Mutating an antibody Fv against a Bacillota helix-turn-helix protein

The target was a helix-turn-helix protein from Bacillota: MNKNYIQIIRELREDNDYTQQQIAEKLGTSQTMYARYERGASELPIRHLIALSKLYGVSTDYILGLSKSK

The starting antibody Fv, numbered sequentially along each chain, was: VH: EVQLVESGGGLVQPGGSLKLSCAASGFSFSDHFIHWVRQASGKGLEWVGRIKTEADGGATAYAASMRGRLTISRDDSKNTAFLQMNSLKSDDTAMYYCVILEDLFLSQWGQGTLVTVSS VL: DIVMTQSPLSLSVTPGEPASISCRSSQSFSPKRRKQFLEWYLQKPGQSPQPLIYLASNRASGVPDRFSGSGSGTDFTLKIIRVEAEDAGTYYCMQSLDTTYTFGQGTRLEIK

In silico complex, binder last:
Amino acid sequence: MNKNYIQIIRELREDNDYTQQQIAEKLGTSQTMYARYERGASELPIRHLIALSKLYGVSTDYILGLSKSK
Amino acid sequence: EVQLVESGGGLVQPGGSLKLSCAASGFSFSDHFIHWVRQASGKGLEWVGRIKTEADGGATAYAASMRGRLTISRDDSKNTAFLQMNSLKSDDTAMYYCVILEDLFLSQWGQGTLVTVSS
Amino acid sequence: DIVMTQSPLSLSVTPGEPASISCRSSQSFSPKRRKQFLEWYLQKPGQSPQPLIYLASNRASGVPDRFSGSGSGTDFTLKIIRVEAEDAGTYYCMQSLDTTYTFGQGTRLEIK
Repeated sequence: MNKNYIQIIRELREDNDYTQQQIAEKLGTSQTMYARYERGASELPIRHLIALSKLYGVSTDYILGLSKSK
Repeated sequence: EVQLVESGGGLVQPGGSLKLSCAASGFSFSDHFIHWVRQASGKGLEWVGRIKTEADGGATAYAASMRGRLTISRDDSKNTAFLQMNSLKSDDTAMYYCVILEDLFLSQWGQGTLVTVSS
Repeated sequence: DIVMTQSPLSLSVTPGEPASISCRSSQSFSPKRRKQFLEWYLQKPGQSPQPLIYLASNRASGVPDRFSGSGSGTDFTLKIIRVEAEDAGTYYCMQSLDTTYTFGQGTRLEIK
């Protein structure tokens, strides 16, 4: 596995100039909880994986590190 | 298959209170944010507030003009959201819609329930 | 609160001709963002509003290709390439940048 999804979701957010608060609001979670996803302290739920895929316009496989194709 | 049905609207005097309901069916209610949006007759849409999922703490947010007068709540066991409105004024007269947030936008809207605040 | 200002407030278009609706934000959405938390909704006469565009440029499910959204920062546009009779109604932009959301005042589209 070249990257885990923790690294990928952080990079997607930073590359698009979103704050953790902005993403948390879109996912319907607290900034504190979203920060836990990005540092691996809590596992990202499937519902949020799907939402991030739509938000960033990339496949779920890309976010999971299963494909280099977006 | 997704349905949102608002109820509880009606005529109320200024200073009164009203509790609106939003009955949901055809989807997993507990996984969705519920928003309230209103529209006065012949006017534009106005966002009122929203409630997050219970899994994410059930946090609420309200438009600045609504703070202190409104309480949004949900009962996931009944697939129902509520809008408690207090200290009603004549300019609160509007059609009130409940709306689900899905796929990062306000995806499905109910038919609305009319609230009339009049002496 | 972020104020959203639409222009024009009313528009009358011949079927088959293009239409363009502008939405301006009182606050910039971000200089570095590729996608913007800006949405468009259509309310047809006698109906509840329906989604058209999210993230400034993404069409909601079932929305015809003749609808497109663009813009960034403070200036956003909804375009209809060839207006059809069913497109009549009031169009609203909405910002969802942060915790609270705000709609523009609406643009009524009438078909000649």

All structures and binding effects described here were computed, and none was measured in an experiment.

The first design carried light-chain p.Asp98Asn, and its predicted affinity matched that of the starting Fv. Asp98, in CDR-L3, had no steady contact with the target, and the neutral asparagine only grazed target Gln22. The charge at this peripheral position seemed to matter little, and the starting Fv remained the working design.

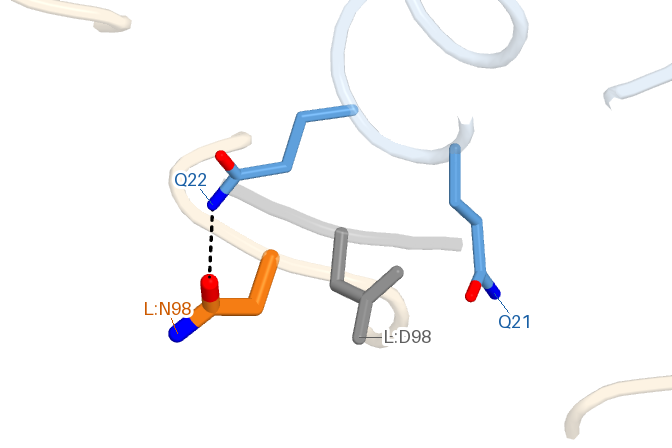
Light-chain p.Asp98Asn near target Gln21 and Gln22, with the old side chain in gray, the new one in orange and target residues in blue. These views use one predicted model apiece and draw its polar contacts as dashes; only those that persist from model to model count as bonds in the text.

With light-chain p.Ser30Ala/p.Lys35Tyr, modelled binding held. In CDR-L1, Ser30 had made no lasting contact, while Lys35 had formed a hydrogen bond involving backbone with target Tyr18. Such bonds can survive a change of side chain, but this design could not be placed reliably on the target, so the bond's fate was unknown. Neither mutation was kept.

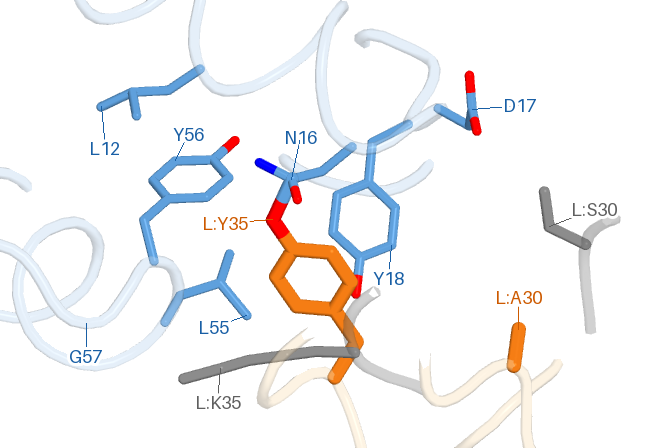
Light-chain p.Ser30Ala/p.Lys35Tyr, with target residues including Asn16, Asp17, Tyr18 and Leu55.

Incorporating light-chain p.Ser30Gly/p.Phe37Tyr was predicted to reduce affinity. Ser30 had no steady partner, but Phe37, also in CDR-L1, had rested against target Tyr18, Lys26 and Leu55. A hydroxyl might have been unwelcome there, or glycine might have loosened the loop. With no dependable model of the complex, this design alone could not separate those possibilities, and it was dropped.

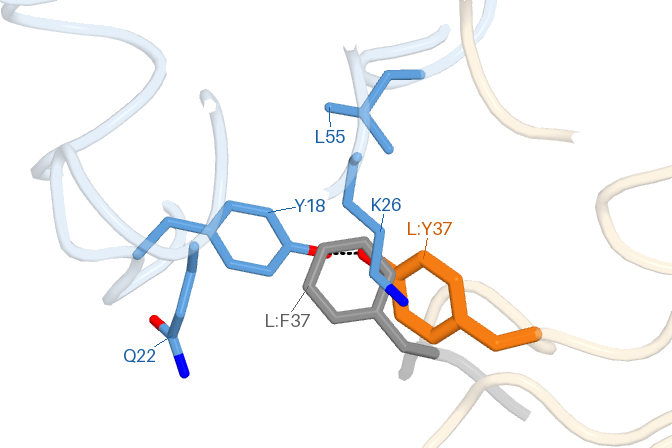
The light-chain p.Phe37Tyr mutation with target Tyr18, Gln22, Lys26 and Leu55.

As a result of heavy-chain p.Asp103Val and light-chain p.Leu55Phe, computed affinity decreased. Asp103 in CDR-H3 had formed a salt bridge with target Lys54, and light-chain Leu55 in CDR-L2 had packed against the target's own Leu55. Valine cannot form a salt bridge, and phenylalanine needs more room than leucine. The binding pose was too uncertain to show whether either change caused the loss, and both were discarded.

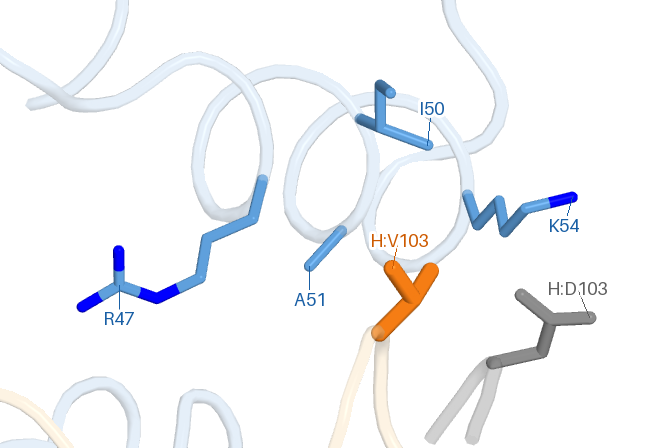
Heavy-chain p.Asp103Val with target Arg47, Ile50, Ala51 and Lys54.

Following light-chain p.Asp98Gln, predicted affinity was maintained relative to the working design. Glutamine reaches farther than aspartate, yet it too found no steady partner on the target. Together with the asparagine result, this suggested that the position contributed little, and Asp98 stayed.

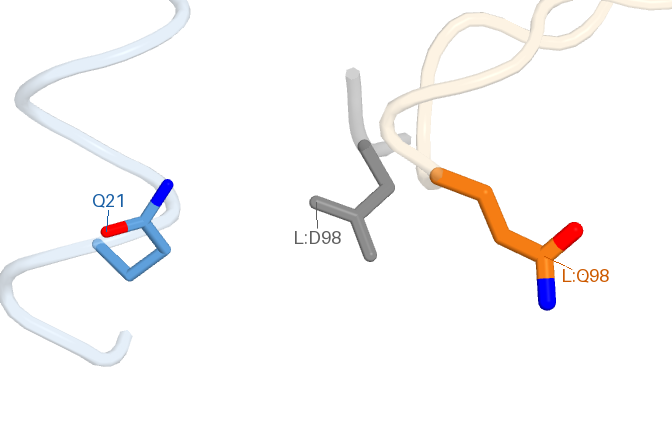
Light-chain p.Asp98Gln near target Gln21.

Modelled binding with light-chain p.Arg33His/p.Arg34Pro improved. In CDR-L1, Arg33 had packed against target Tyr18 and hydrogen-bonded to Gln22, and histidine kept only the packing. Arg34 had merely brushed target Asn16, whereas proline settled against both Asn16 and Tyr18. Elsewhere, heavy-chain Phe33 gained a hydrogen bond between its backbone and that of target Gly28. Compact rings may have suited this surface better than long, flexible arginines, although neither mutation could be credited alone. This became the working design.

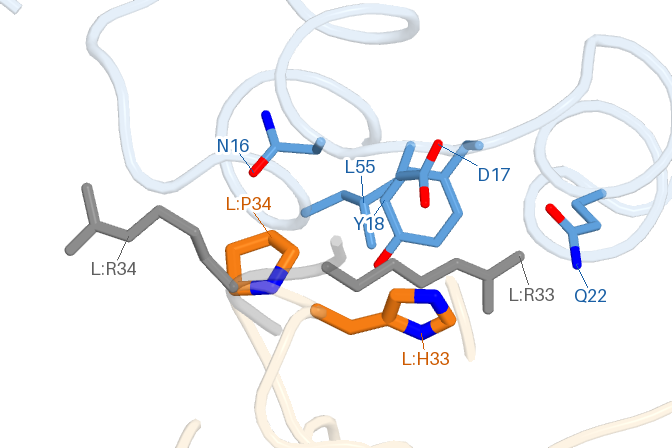
Light-chain p.Arg33His/p.Arg34Pro with target Asn16, Asp17, Tyr18, Gln22 and Leu55.

Incorporating heavy-chain p.Glu102Gln/p.Asp103Pro did not alter predicted affinity. In the new working design, these CDR-H3 residues lay only lightly against the target, Glu102 at Arg47 and Asp103 at Ala51 and Lys54. Glutamine made no steady contact, while proline packed against target Leu27 and Ala51. Heavy-chain Asp56 and Leu104 gained hydrogen bonds to the target backbone, but heavy-chain Phe33 lost its contacts with Glu25 and Gly28, and Leu104 left Lys54. Gains and losses apparently balanced, and the pair was not kept.

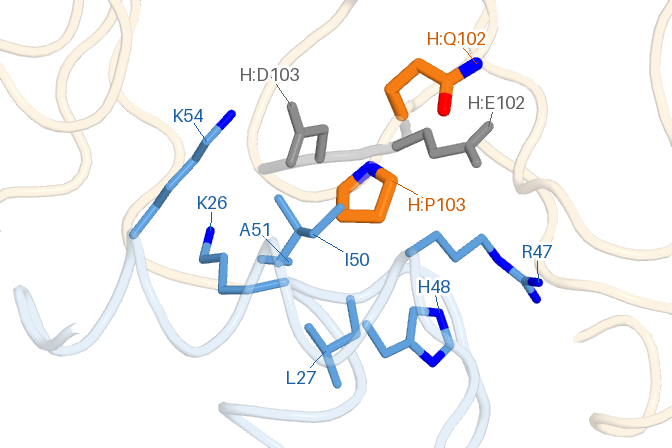
Heavy-chain p.Glu102Gln/p.Asp103Pro with target residues including Leu27, Arg47, Ala51 and Lys54.

As a result of light-chain p.Lys35Arg, expected affinity fell. Lys35 made only glancing contact with target Lys54 and Leu55 in the working design, and the arginine version yielded no trustworthy pose. The contacts did not explain the loss. Arginine preserves the charge, and bulky tyrosine had been tolerated here in an earlier pair, so neither charge nor size offered a simple answer. Lys35 was retained.

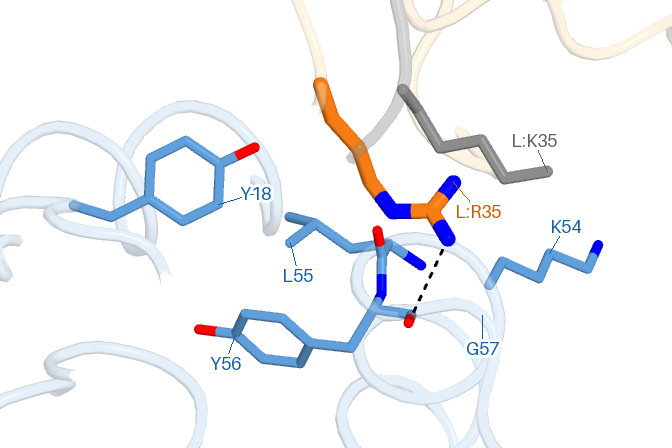
Light-chain p.Lys35Arg with target residues including Tyr18, Lys54 and Leu55.

Following heavy-chain p.Arg50Tyr, computed affinity stayed level with the working design. Arg50 in CDR-H2 had formed a salt bridge with target Glu25, and tyrosine replaced it with a hydrogen bond and packing against the same residue. Heavy-chain Phe33 lost its contacts with target Glu25 and Gly28, and light-chain Tyr54 left target Lys54. Glu25 therefore seemed to accept a neutral hydrogen-bond donor as well as a charged one, but Arg50 stayed.

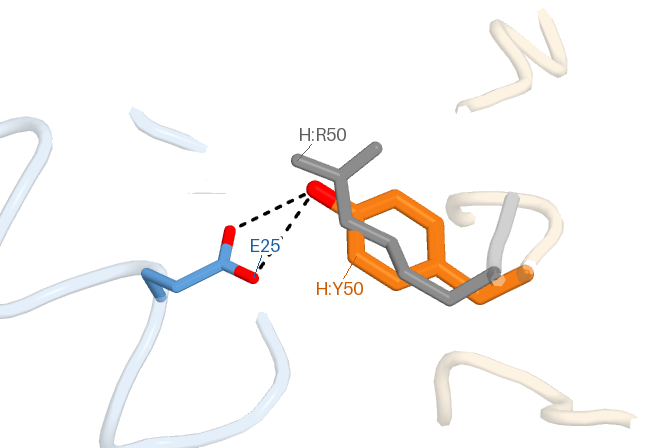
Heavy-chain p.Arg50Tyr beside target Glu25.

With light-chain p.His33Tyr, predicted binding held. Tyrosine packed against target Tyr18 as histidine had, and it restored the hydrogen bond to Gln22 once made by arginine. Light-chain Lys35 also gained packing against target Leu55. The restored bond may have added little because exposed polar groups can bond with water instead. His33 remained in the working design.

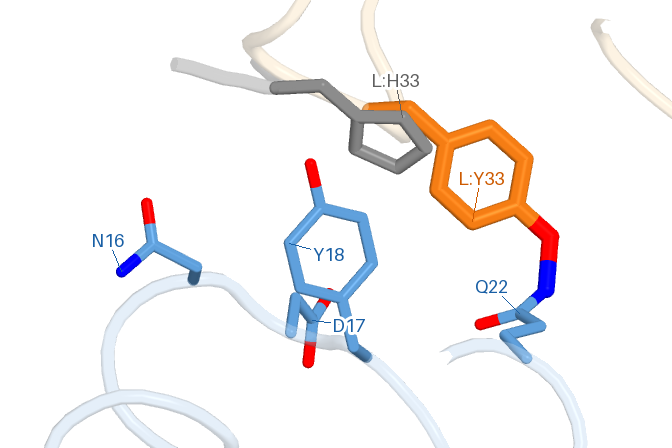
Light-chain p.His33Tyr with target Asn16, Asp17, Tyr18 and Gln22.

Incorporating light-chain p.Phe37Tyr on its own was predicted to reduce affinity. Phe37 had packed among target Tyr18, Lys26 and Leu55, and the tyrosine design could not be positioned with confidence. Since only a hydroxyl was added, the likely explanation was that this largely nonpolar patch lacked room or a partner for it. The same mutation could have accounted for the earlier loss alongside p.Ser30Gly. Phe37 was retained.

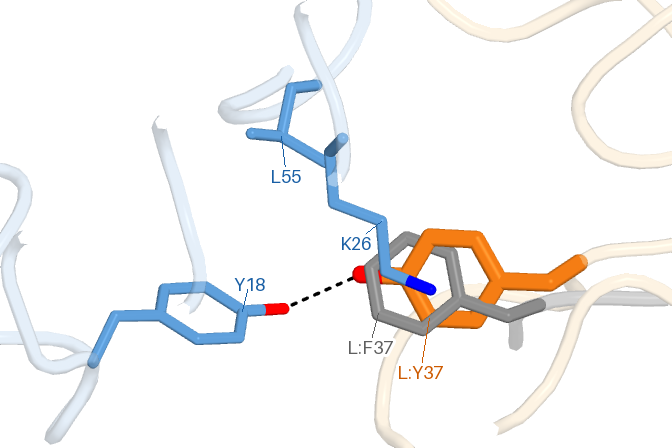
Light-chain p.Phe37Tyr with target Tyr18, Lys26 and Leu55.

As a result of heavy-chain p.Ala55Gly and light-chain p.Pro34Gly, modelled affinity was essentially unchanged. Ala55 in CDR-H2 had skimmed target Ser30 and Thr32, Pro34 had packed against target Asn16 and Tyr18, and neither glycine kept a steady contact. Light-chain Lys35 and Leu55 gained packing on target Leu55 and Lys54, respectively, while heavy-chain Leu104 and light-chain Tyr54 left Lys54 and heavy-chain Phe33 lost its bond to Gly28. Proline's packing thus appeared dispensable, perhaps because other contacts compensated. The glycines were not carried forward.

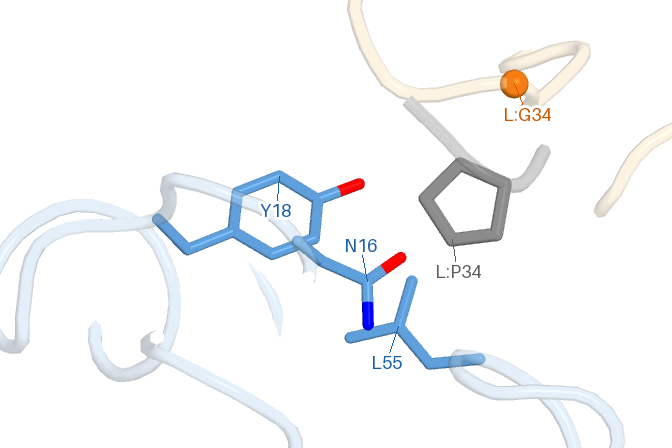
The light-chain p.Pro34Gly mutation with target Asn16, Tyr18 and Leu55.

Following heavy-chain p.Thr53Ser/p.Leu104Phe, predicted affinity dropped below that of the working design. In CDR-H2, serine grazed target Ser30 just as threonine had. In CDR-H3, Leu104 had packed against target Lys26, Ala51, Lys54 and Leu55. Phenylalanine lost Lys54 but kept the rest and added a bond between its backbone and that of Lys26. Light-chain Tyr54 also left target Lys54, and heavy-chain Phe33 lost its bond to Gly28. These losses may have outweighed the gain, but neither mutation was isolated, and both were dropped.

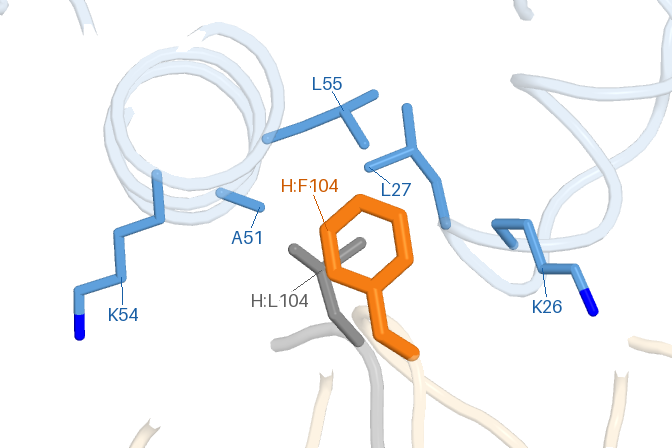
The heavy-chain p.Leu104Phe mutation with target Lys26, Leu27, Ala51, Lys54 and Leu55.

Computed binding with heavy-chain p.Asp56Met/p.Asp103Val worsened sharply. Asp56 in CDR-H2 had packed against target Ser30 and hydrogen-bonded to the backbone of Gln31, a role for which methionine is poorly suited. Asp103 had only brushed target Ala51 and Lys54. No reliable pose emerged, so loss of the Asp56 bond remained a plausible but unproven cause, especially as Val103 had appeared in another design predicted to bind less well. Both aspartates stayed.

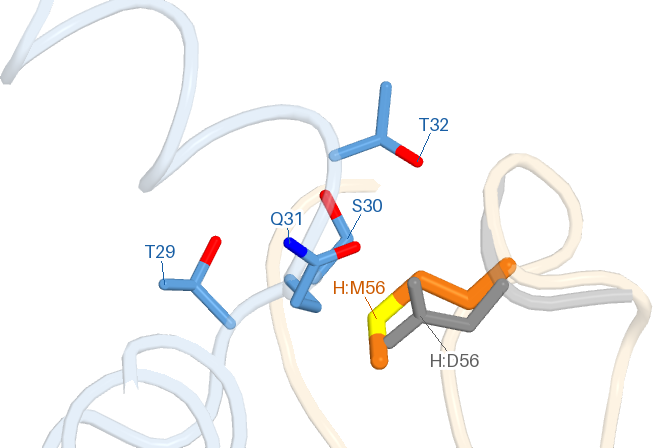
Heavy-chain p.Asp56Met laid onto the working design's pose, with target Thr29, Ser30, Gln31 and Thr32.

Incorporating heavy-chain p.Leu104Tyr and light-chain p.Ser30His was predicted to boost affinity. Like the serine before it, His30 made no steady target contact. Tyr104 kept leucine's packing against target Lys26 and Ala51, gave up Lys54 and Leu55, and hydrogen-bonded to the backbones of Lys26 and Ala51. Heavy-chain Asp103 gained a backbone bond with target Leu27, and heavy-chain Thr53 and Asp56 gained packing on Ser30 and Gln31, respectively, while heavy-chain Phe33 left Gly28. Phenylalanine had not made the bond to Ala51, which suggested a role for the tyrosine hydroxyl, though each ring was tested with a different second mutation. This became the working design.

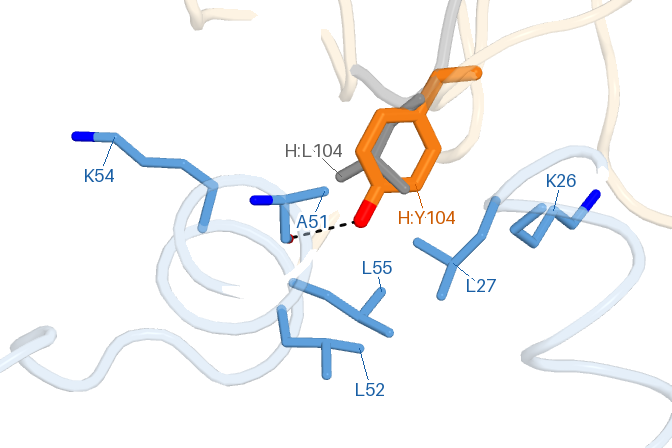
The heavy-chain p.Leu104Tyr mutation with target residues including Lys26, Leu27, Ala51 and Leu55.

As a result of light-chain p.Asn58Phe, predicted affinity increased greatly. Asn58 in CDR-L2 had already packed against target Lys54, and phenylalanine kept the same partner. An aromatic ring can cover more of a lysine's hydrocarbon stem and interact favorably with its positive charge. That may have contributed, although the contacts alone did not explain so large a gain. The mutation was kept.

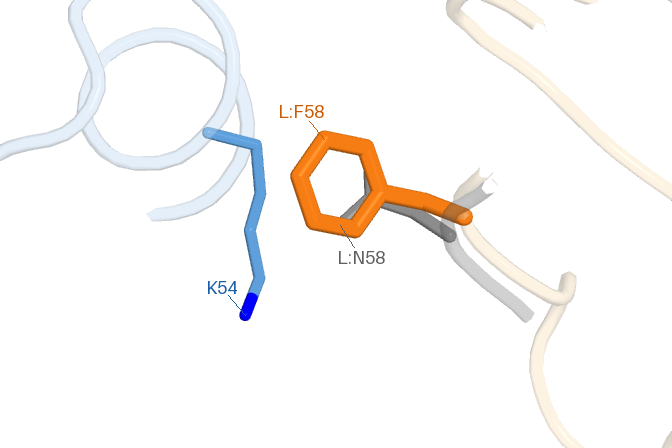
Light-chain p.Asn58Phe beside target Lys54.

This last design was the best overall, combining heavy-chain p.Leu104Tyr with light-chain p.Ser30His/p.Arg33His/p.Arg34Pro/p.Asn58Phe. It was predicted to bind far better than the starting Fv, with moderate confidence in the modelled interface.

Its sequence was: VH: EVQLVESGGGLVQPGGSLKLSCAASGFSFSDHFIHWVRQASGKGLEWVGRIKTEADGGATAYAASMRGRLTISRDDSKNTAFLQMNSLKSDDTAMYYCVILEDYFLSQWGQGTLVTVSS VL: DIVMTQSPLSLSVTPGEPASISCRSSQSFHPKHPKQFLEWYLQKPGQSPQPLIYLASFRASGVPDRFSGSGSGTDFTLKIIRVEAEDAGTYYCMQSLDTTYTFGQGTRLEIK

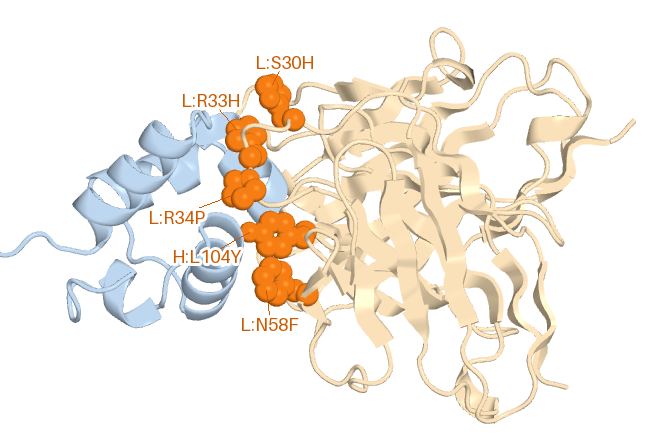
The whole final complex, with the target in pale blue, the Fv in pale orange and side chains that differ from the start as orange spheres.

Overall, the predictions favored aromatic and nonpolar packing around target Tyr18, Lys26, Lys54 and Leu55. On the light chain, that meant phenylalanine at position 58, joined at target Lys54 by Tyr54 and Leu55, phenylalanine at 37, and histidine or tyrosine at 33. On the heavy chain, the favored design used Tyr104 to combine packing with hydrogen bonds to the backbones of target Lys26 and Ala51. It also kept a small polar acceptor, Asp56, against target Ser30 to Thr32, with heavy-chain Phe33 packed nearby. Target Glu25 was served about equally by arginine or tyrosine at heavy-chain position 50.

The predictions argued against tyrosine at light-chain position 37 and arginine at light-chain position 35. Heavy-chain Met56, Val103 and the Ser53/Phe104 combination, along with light-chain Phe55, also warranted caution, though each appeared only in paired mutations. Exchanging polar side chains at light-chain position 98 or restoring the hydrogen bond to target Gln22 brought no predicted benefit.